The binder covers a patch of helices and loops on a bacterial DUF4326 domain-containing protein, where hydrophobic side chains lie among charged ones. It is a nanobody of 120 residues, with three binding loops, CDR1 to CDR3, on a supporting framework. All structures and binding outcomes here are computed predictions, not measurements.

Target sequence: MPKRVQLKRTKGWKKPPECVVVARPTVFGNPWSLKDATASGLFTPEGAAEICVNEFRAWLTRDQSLPICRESEILVRLKSRRDELLKHLPELKGRDLACWCPEGSPCHADVLLEMANRE

Starting binder sequence: QVQLQESGGGLVQAGGSLRLSCAASGSIFNIRNTGWYRQAPGKQRELLASIYSTGYIHYADSVKDRFTISRDNAKNTVYLQINSLKPEDTAVYYCNSVALYGPWDYDVYWGQGTQVTVSS

The predicted pose of the binder on its target:
């Protein structure tokens, strides 16, 4: 069963060879960064992380809410980036996904695991 | 322009309760991500509770057993129920809303505050 793997910088740690990195700056990165969300005043790191993942999910699925960006250039950029991500999504099927998010914290990798392994 | 208005404050005896309201005016955004803060004279503003568009809720440890945050989207209002009040809860209570329109595109709104005074 494909799972989430936390990237680490500690001495001696190595990424499993079959694991795919989905952190920025890869095509699979979440445009809604935790750094920007906390700088916007979103109260707690945990709540800000929830928002970032929720916006990422909505962006990829179009089932709940789409980004309501007020600038047309940002909308074009997000649409282009979304199309590129979806083009490569099949490459993630059956693969463990690596990101920096702490274990147990909300992470966009969970969205990618769900989407890449659906039938 | 979005304006936030707090109400429900007042003078209450220790052990009492109040329900604070934060109502948003304006048409472009509701209260999707709202926090309640308080500030007593000579102290820094402190976060008490927050409610997010996802439904995630956070409480500061100092109040988590006594305060309850809730939201009524139809009324564009967030509530803070504050129970078992103590004199040290005396402060001006503020609501704050953060509208996130997209990556790098957000607005921050603050209300004017409502005074809560708890007598012993």
């Amino acid at each position: 069963m494909p799972k989430r793997v936390q990237l680490k910088r500690t001495k001696g740690w190595k990424k499993p060879p079959e694991c795919v990195v989905v952190a920025r700056p890869t095509v699979f990165g979440n445009p809604w960064s935790l750094k920007d969300a906390t700088a916007s005043g979103l109260f707690t790191p945990e709540g800000a992380a929830e928002i970032c993942v929720n916006e990422f999910r909505a962006w990829l699925t179009r089932d709940q809410s789409l980004p309501i960006c007020r600038e047309s250039e940002i909308l074009v950029r997000l649409k282009s980036r979304r199309d590129e991500l979806l083009k490569h999504l099949p490459e993630l099927k059956g693969r463990d996904l690596a990101c920096w998010c702490p274990e147990g914290s909300p992470c966009h990798a969970d969205v990618l695991l769900e989407m890449a392994n659906r039938e | 322009q979005v304006q936030l208005q707090e109400s429900g404050g007042g003078l209450v005896q220790a052990g009492g309760s109040l329900r604070l309201s934060c109502a948003a005016s304006g048409s472009i955004f509701n209260i999707r991500n709202t926090g309640w803060y308080r500030q007593a004279p000579g102290k820094q503003r402190e976060l008490l509770a927050s409610i997010y568009s996802t439904g995630y809720i956070h409480y500061a440890d100092s109040v988590k057993d006594r305060f309850t945050i809730s939201r009524d989207n139809a009324k564009n209002t967030v509530y803070l129920q504050i129970n078992s009040l103590k004199p040290e809860d005396t402060a001006v209570y503020y609501c704050n809303s953060v509208a996130l329109y997209g990556p790098w595109d957000y607005d921050v709104y603050w209300g004017q505050g409502t005074q809560v005074t708890v007598s012993s």

Numbering runs sequentially along each chain and follows no antibody scheme. Edited residues always belong to the binder, and the residues they touch to the target. Each trial modifies the current lead, the best design so far.

## Trial 1: Tyr101Asp/Tyr106Leu

In CDR3, Tyr101 rests against target Arg70 and shares a backbone hydrogen bond with Cys69, while Tyr106 touches target Ser40. Incorporating Tyr101Asp/Tyr106Leu is predicted to reduce affinity. Leu106 meets target Ala39 and Ser40, but Asp101 only grazes the Arg70 loop. Losing that hold may explain the decline, although the edits are not tested separately.

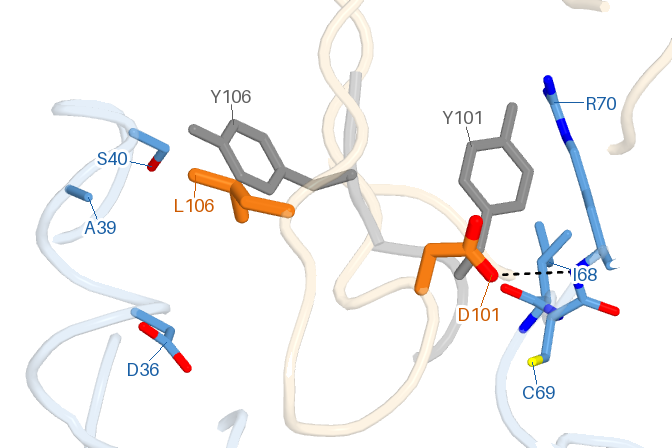
Tyr101Asp/Tyr106Leu near target Ser40 and Arg70, with old side chains gray, new ones orange and target residues blue. These views use one predicted model apiece and draw its polar contacts as dashes; the text follows the consensus of the predictions, so the two can differ.

## Trial 2: Tyr52Asn

Tyr52 in CDR2 contacts target Leu42, Phe43, Gly47 and Ile51, and hydrogen-bonds to Thr44 and the Leu42 backbone. All told, the Tyr52Asn variant is predicted to bind much more weakly. It cannot be placed reliably on the target. Asparagine probably lacks the reach and surface area to replace the aromatic ring.

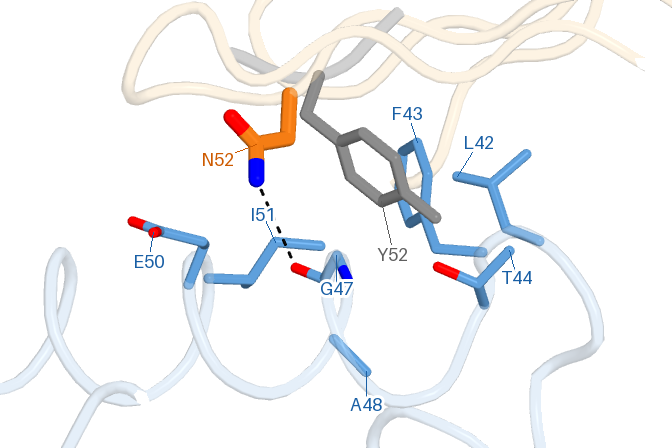
Tyr52Asn beside target Phe43, Thr44 and Ile51.

## Trial 3: Ser50Thr/Asn96Asp

Ser50 in CDR2 lies against target Phe43, which Asn96 in CDR3 just brushes. The computed outcome of Ser50Thr/Asn96Asp is a large loss of binding. No dependable complex emerges. An extra methyl group may crowd the phenylalanine, or a negative charge may be costly beside its ring.

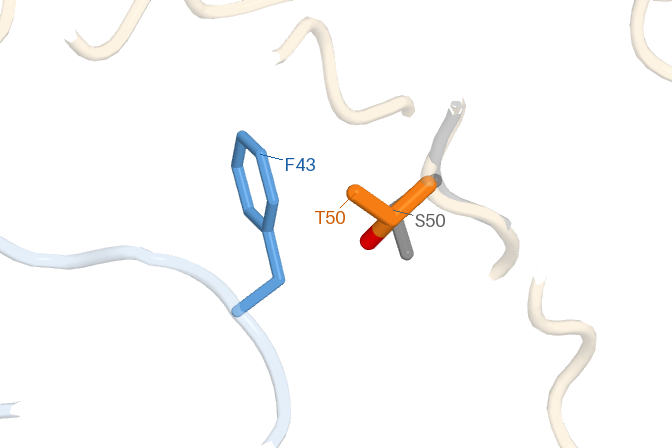
Ser50Thr near target Phe43, with the variant overlaid on the earlier pose.

## Trial 4: Pro103Trp/Tyr106Asp

In CDR3, Pro103 nestles against target Pro31, Trp32 and Leu78, and Tyr106 touches target Ser40. Versus the current lead, Pro103Trp/Tyr106Asp is predicted to bind far worse. Its position on the target is uncertain. Either tryptophan's bulk or the exchange of a ring for a charge could be responsible.

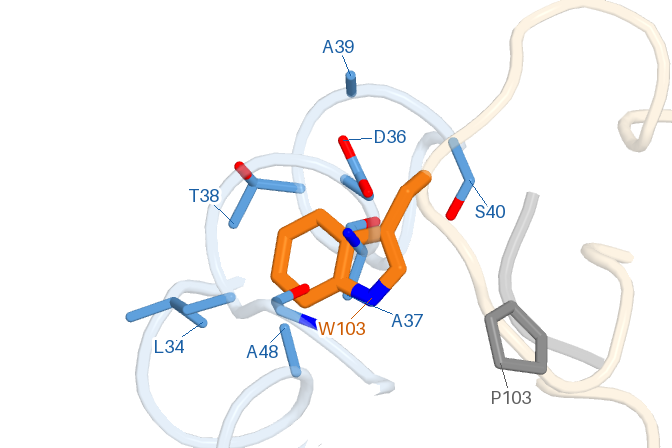
Pro103Trp near target Ser33, Leu34 and Ala37, with the variant overlaid on the earlier pose.

## Trial 5: Ser50Trp

The small Ser50, next to target Phe43, now changes alone. Put simply, Ser50Trp is expected to make this binder stick far less tightly. No trustworthy pose is found, plausibly because an indole ring needs more room than this site offers.

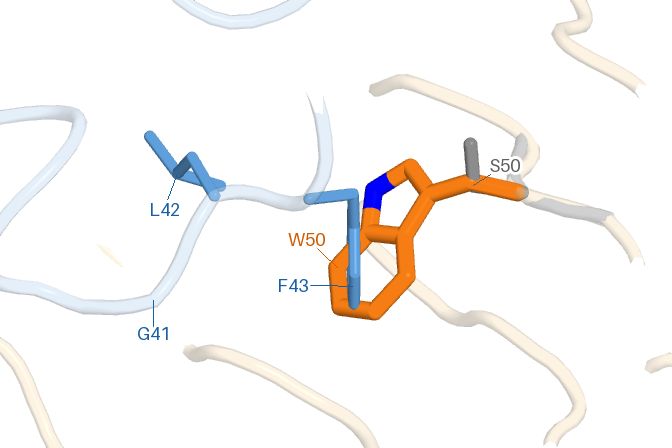
Ser50Trp near target Leu42 and Phe43, with the variant overlaid on the earlier pose.

## Trial 6: Pro103Val

Valine replaces the CDR3 proline that touches target Pro31, Trp32 and Leu78. Incorporating Pro103Val is predicted to boost affinity, and the variant replaces the starting design as the current lead. Val103 keeps only Pro31 of those partners but forms a backbone hydrogen bond with it. Unlike proline, valine has a backbone NH to donate, which may explain the gain. Binder Phe29 also reaches target Pro67.

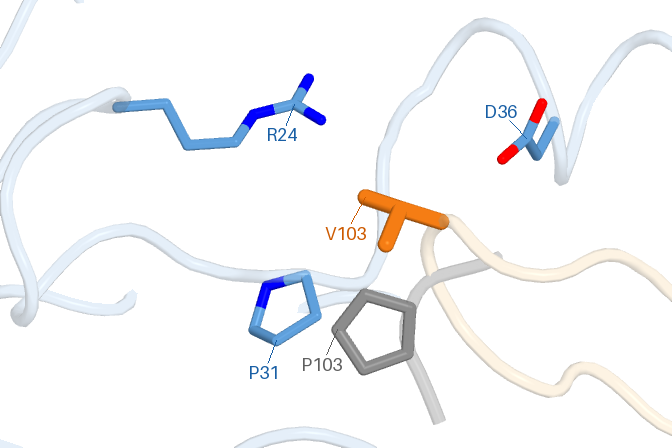
Pro103Val near target Pro31, with the old binder overlaid on the new pose.

## Trial 7: Phe29Ser/Val103Pro/Asp107Glu

Phe29 in CDR1 touches target Pro67. In CDR3, Val103 bonds to target Pro31, and Asp107 forms a salt bridge with target Arg70. All told, the Phe29Ser/Val103Pro/Asp107Glu variant is predicted to bind more strongly, and it becomes the current lead.

Ser29 has no lasting contact, Pro103 regains its hydrophobic partners, and Glu107 keeps the salt bridge. The binder shifts, adding hydrogen bonds from its Asn33 to the target's Leu42 backbone and from its Thr54 to Glu50. Since valine alone outperformed proline, the gain probably depends on the other edits or on the combination.

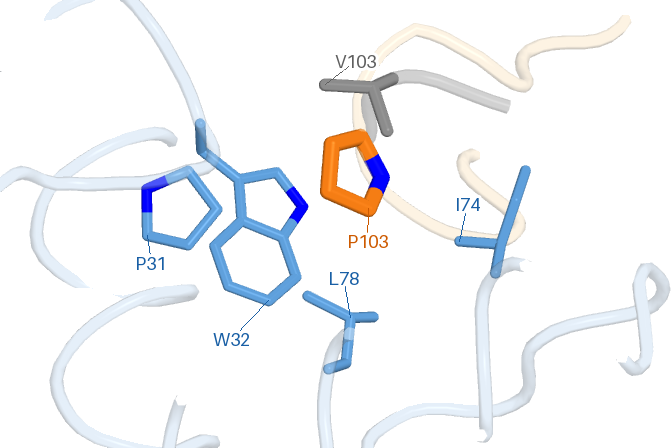
Val103Pro near target Pro31, Trp32 and Leu78, with the old binder overlaid on the new pose.

## Trial 8: Val108Asn

Val108 in CDR3 leans on target Leu42. The predicted outcome of Val108Asn is no real change in binding, and the edit is not kept. Asparagine still touches Leu42, suggesting that this contact does not require a hydrophobic side chain.

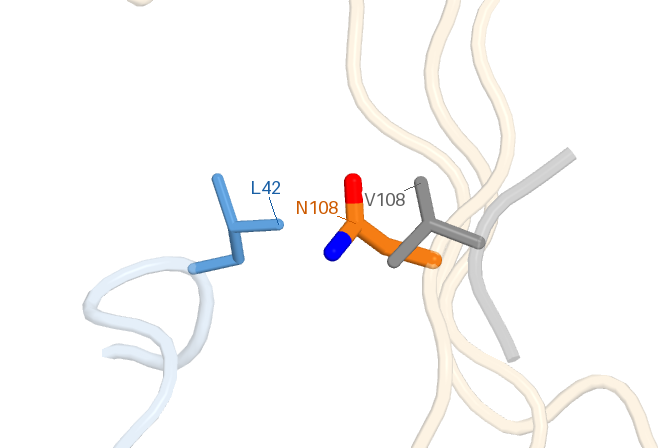
Val108Asn beside target Leu42.

## Trial 9: Tyr52Trp/Thr54Gly/Tyr56Ser

In CDR2, Tyr52 covers target Phe43, Gly47 and Ile51, Thr54 hydrogen-bonds to target Glu50, and Tyr56 lies over target Glu46 and Gly47. Versus the current lead, Tyr52Trp/Thr54Gly/Tyr56Ser binds far worse in the prediction. No reliable arrangement results. Enlarging one side chain while trimming two probably spoils the fit along the target helix.

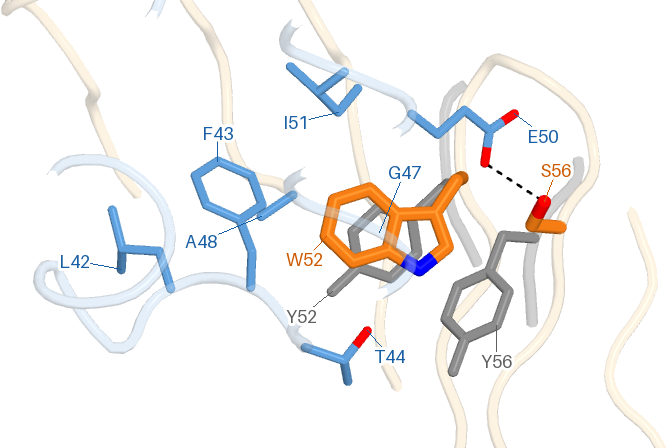
Tyr52Trp/Tyr56Ser near target Phe43, Gly47 and Glu50.

## Trial 10: Ile28Thr

Ile28 in CDR1 has no consistent contact with the target. Put simply, Ile28Thr is expected to leave the binder sticking about as before, so the current lead stays. Threonine finds no partner either, which likely explains the indifference.

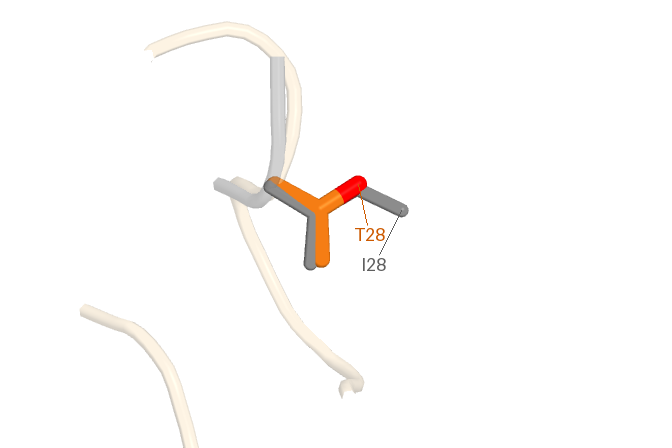
Ile28Thr, with no target residue close enough to draw.

## Trial 11: Thr54Asp/Gly102Tyr

Thr54 bonds to target Glu50 and touches Ile51, while Gly102 in CDR3 skims target Trp32 and Ile68. Incorporating Thr54Asp/Gly102Tyr is predicted to reduce affinity sharply. The complex is too uncertain to reveal contacts. Aspartate may repel Glu50, and tyrosine may not fit where glycine does.

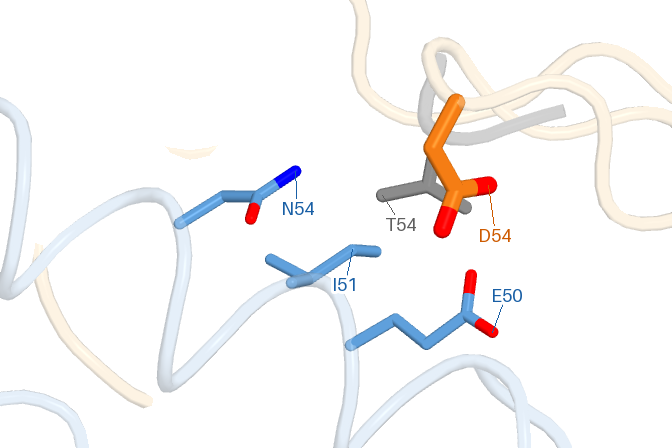
Thr54Asp near target Glu50, Ile51 and Asn54, with the variant overlaid on the earlier pose.

## Trial 12: Ser29Leu/Asn30Tyr

In CDR1, Ser29 has no regular partner and Asn30 only brushes target Ile68. All told, the Ser29Leu/Asn30Tyr variant is predicted to bind more strongly, and both edits are carried forward. Both new side chains settle against target Pro67, and Tyr30 also reaches Arg70. Binder Arg32 gains contact with target Leu66 and a hydrogen bond to the Pro67 backbone. Fuller coverage of this target loop is the likely benefit.

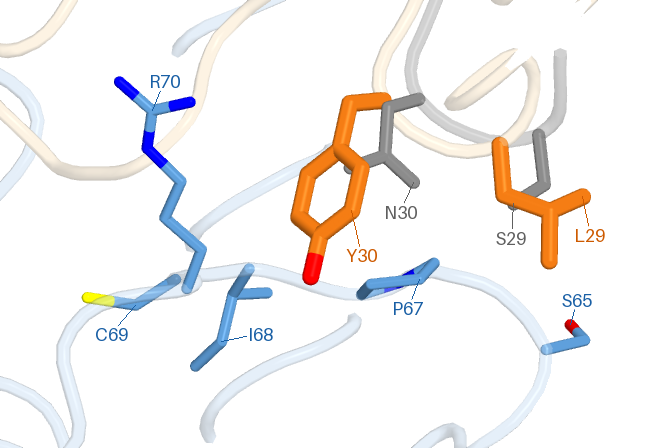
Ser29Leu/Asn30Tyr beside target Pro67, Ile68 and Arg70.

## Trial 13: Leu29Phe/Asn33Met

Leu29 rests on target Pro67, and Asn33, also in CDR1, on target Phe43. The modelled outcome of Leu29Phe/Asn33Met is a loss of binding. Met33 still meets Phe43, but Phe29 lacks a stable contact, and binder Tyr30 and Arg32 lose some packing. The pair seems to loosen the hold of CDR1.

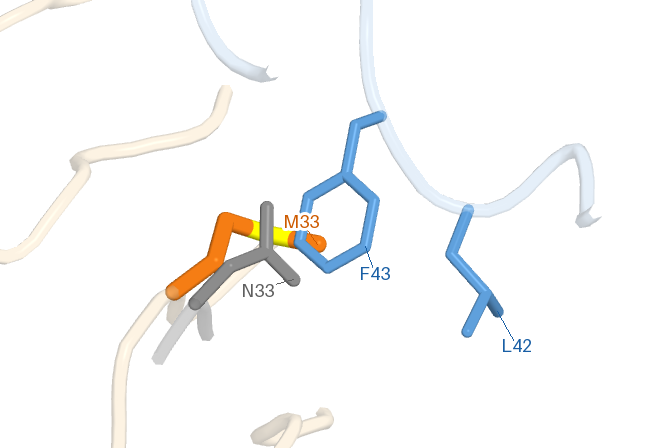
Asn33Met beside target Leu42 and Phe43.

## Trial 14: Thr54Trp/His58Leu/Pro103Phe

Thr54 bonds to target Glu50, His58 in CDR2 touches target Thr44, and Pro103 fits against target Pro31, Trp32 and Leu78. Versus the current lead, Thr54Trp/His58Leu/Pro103Phe is predicted to bind far worse. It has no well-defined placement. Two bulky aromatic groups may overfill their sites, but no single edit can be blamed.

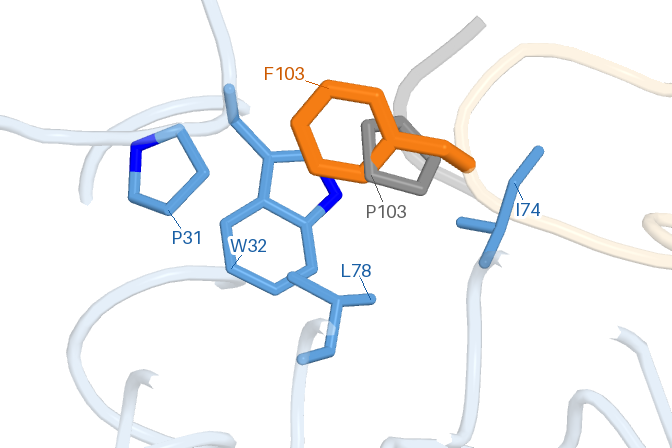
Pro103Phe near target Pro31, Trp32 and Leu78.

## Trial 15: Leu100Gly

Leu100 in CDR3 lies against target Glu55. Put simply, Leu100Gly is predicted to make the binder stick much less tightly. Glycine loses that contact, while binder Tyr30 parts from target Arg70 and binder Arg32 from target Leu66. Leucine probably both fills space and steadies the neighbouring loops.

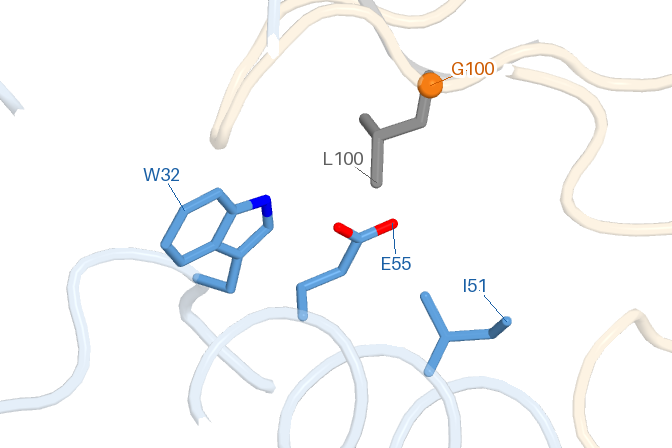
Leu100Gly near target Trp32, Ile51 and Glu55.

## Trial 16: Asn33Leu

Asn33, touching target Phe43, gives way to a nonpolar residue of similar size. Incorporating Asn33Leu is expected to reduce affinity. Leu33 retains the contact and binder Trp104 gains others, but binder Tyr30 and Arg32 lose interactions with the target's Pro67 loop. As in trial 13, the polar asparagine may be helping to position CDR1.

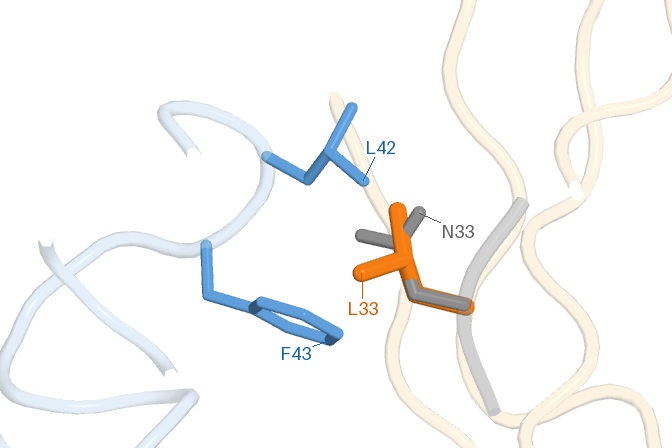
Asn33Leu beside target Leu42 and Phe43.

## Trial 17: Tyr30Asn/Ala99Ser

Tyr30 spans target Pro67 and Arg70, whereas Ala99 in CDR3 has no persistent contact. All told, the Tyr30Asn/Ala99Ser variant is predicted to bind much more weakly. Neither new residue engages the target, the binder shifts, and its Leu29 and Arg32 lose packing. Removal of the tyrosine ring is a plausible cause, though Ser99 may also disturb CDR3.

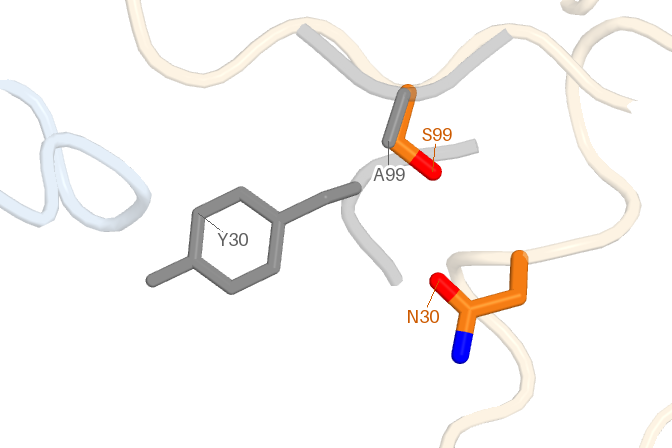
Tyr30Asn/Ala99Ser, with the old binder overlaid on the new pose and no target residue near enough to draw.

## What the target wants from a binder

The best design comes from trial 12. It differs from the start by Phe29Leu/Asn30Tyr/Asp107Glu and is predicted to bind far better, with a confidently modelled interface.

Final binder sequence: QVQLQESGGGLVQAGGSLRLSCAASGSILYIRNTGWYRQAPGKQRELLASIYSTGYIHYADSVKDRFTISRDNAKNTVYLQINSLKPEDTAVYYCNSVALYGPWDYEVYWGQGTQVTVSS

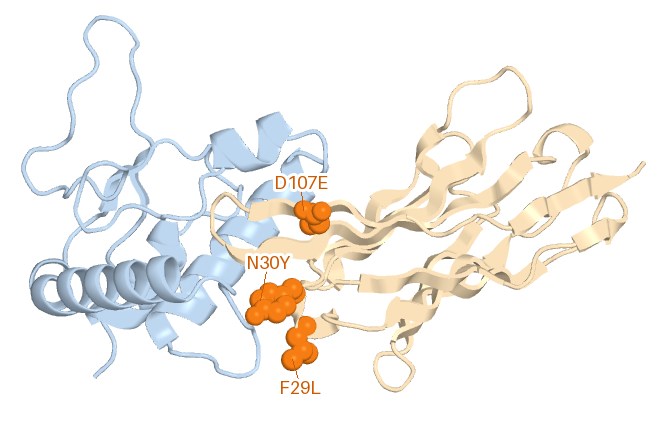
The final complex, with the target pale blue, the binder pale orange and the side chains that differ from the start as orange spheres.

The predictions favor an aromatic Tyr52 over target Phe43 and Ile51, and a substantial aliphatic Leu100 beside target Glu55. Shrinking either alone is very costly. They also favor a hydrophobic Leu29 paired with an aromatic Tyr30 on the target's Pro67 loop, with polar Asn33 nearby.

Polar contacts complete the modelled interface, though their individual contributions are not isolated. Binder Arg32 pairs with target Glu55, binder Asp105 with target Arg70, and binder Thr54 with target Glu50. Binder position 103 suits a compact proline or valine, depending on context, while positions 28 and 108 tolerate the polar replacements tried.

The predictions argue against great bulk at binder position 50 and nonpolar replacements at 33. Combined edits also suggest avoiding large aromatics at 103 and acidic residues at 54, 96, 101 or 106. An edit can preserve its own contact yet loosen others, so the favored designs keep all three binding loops seated together.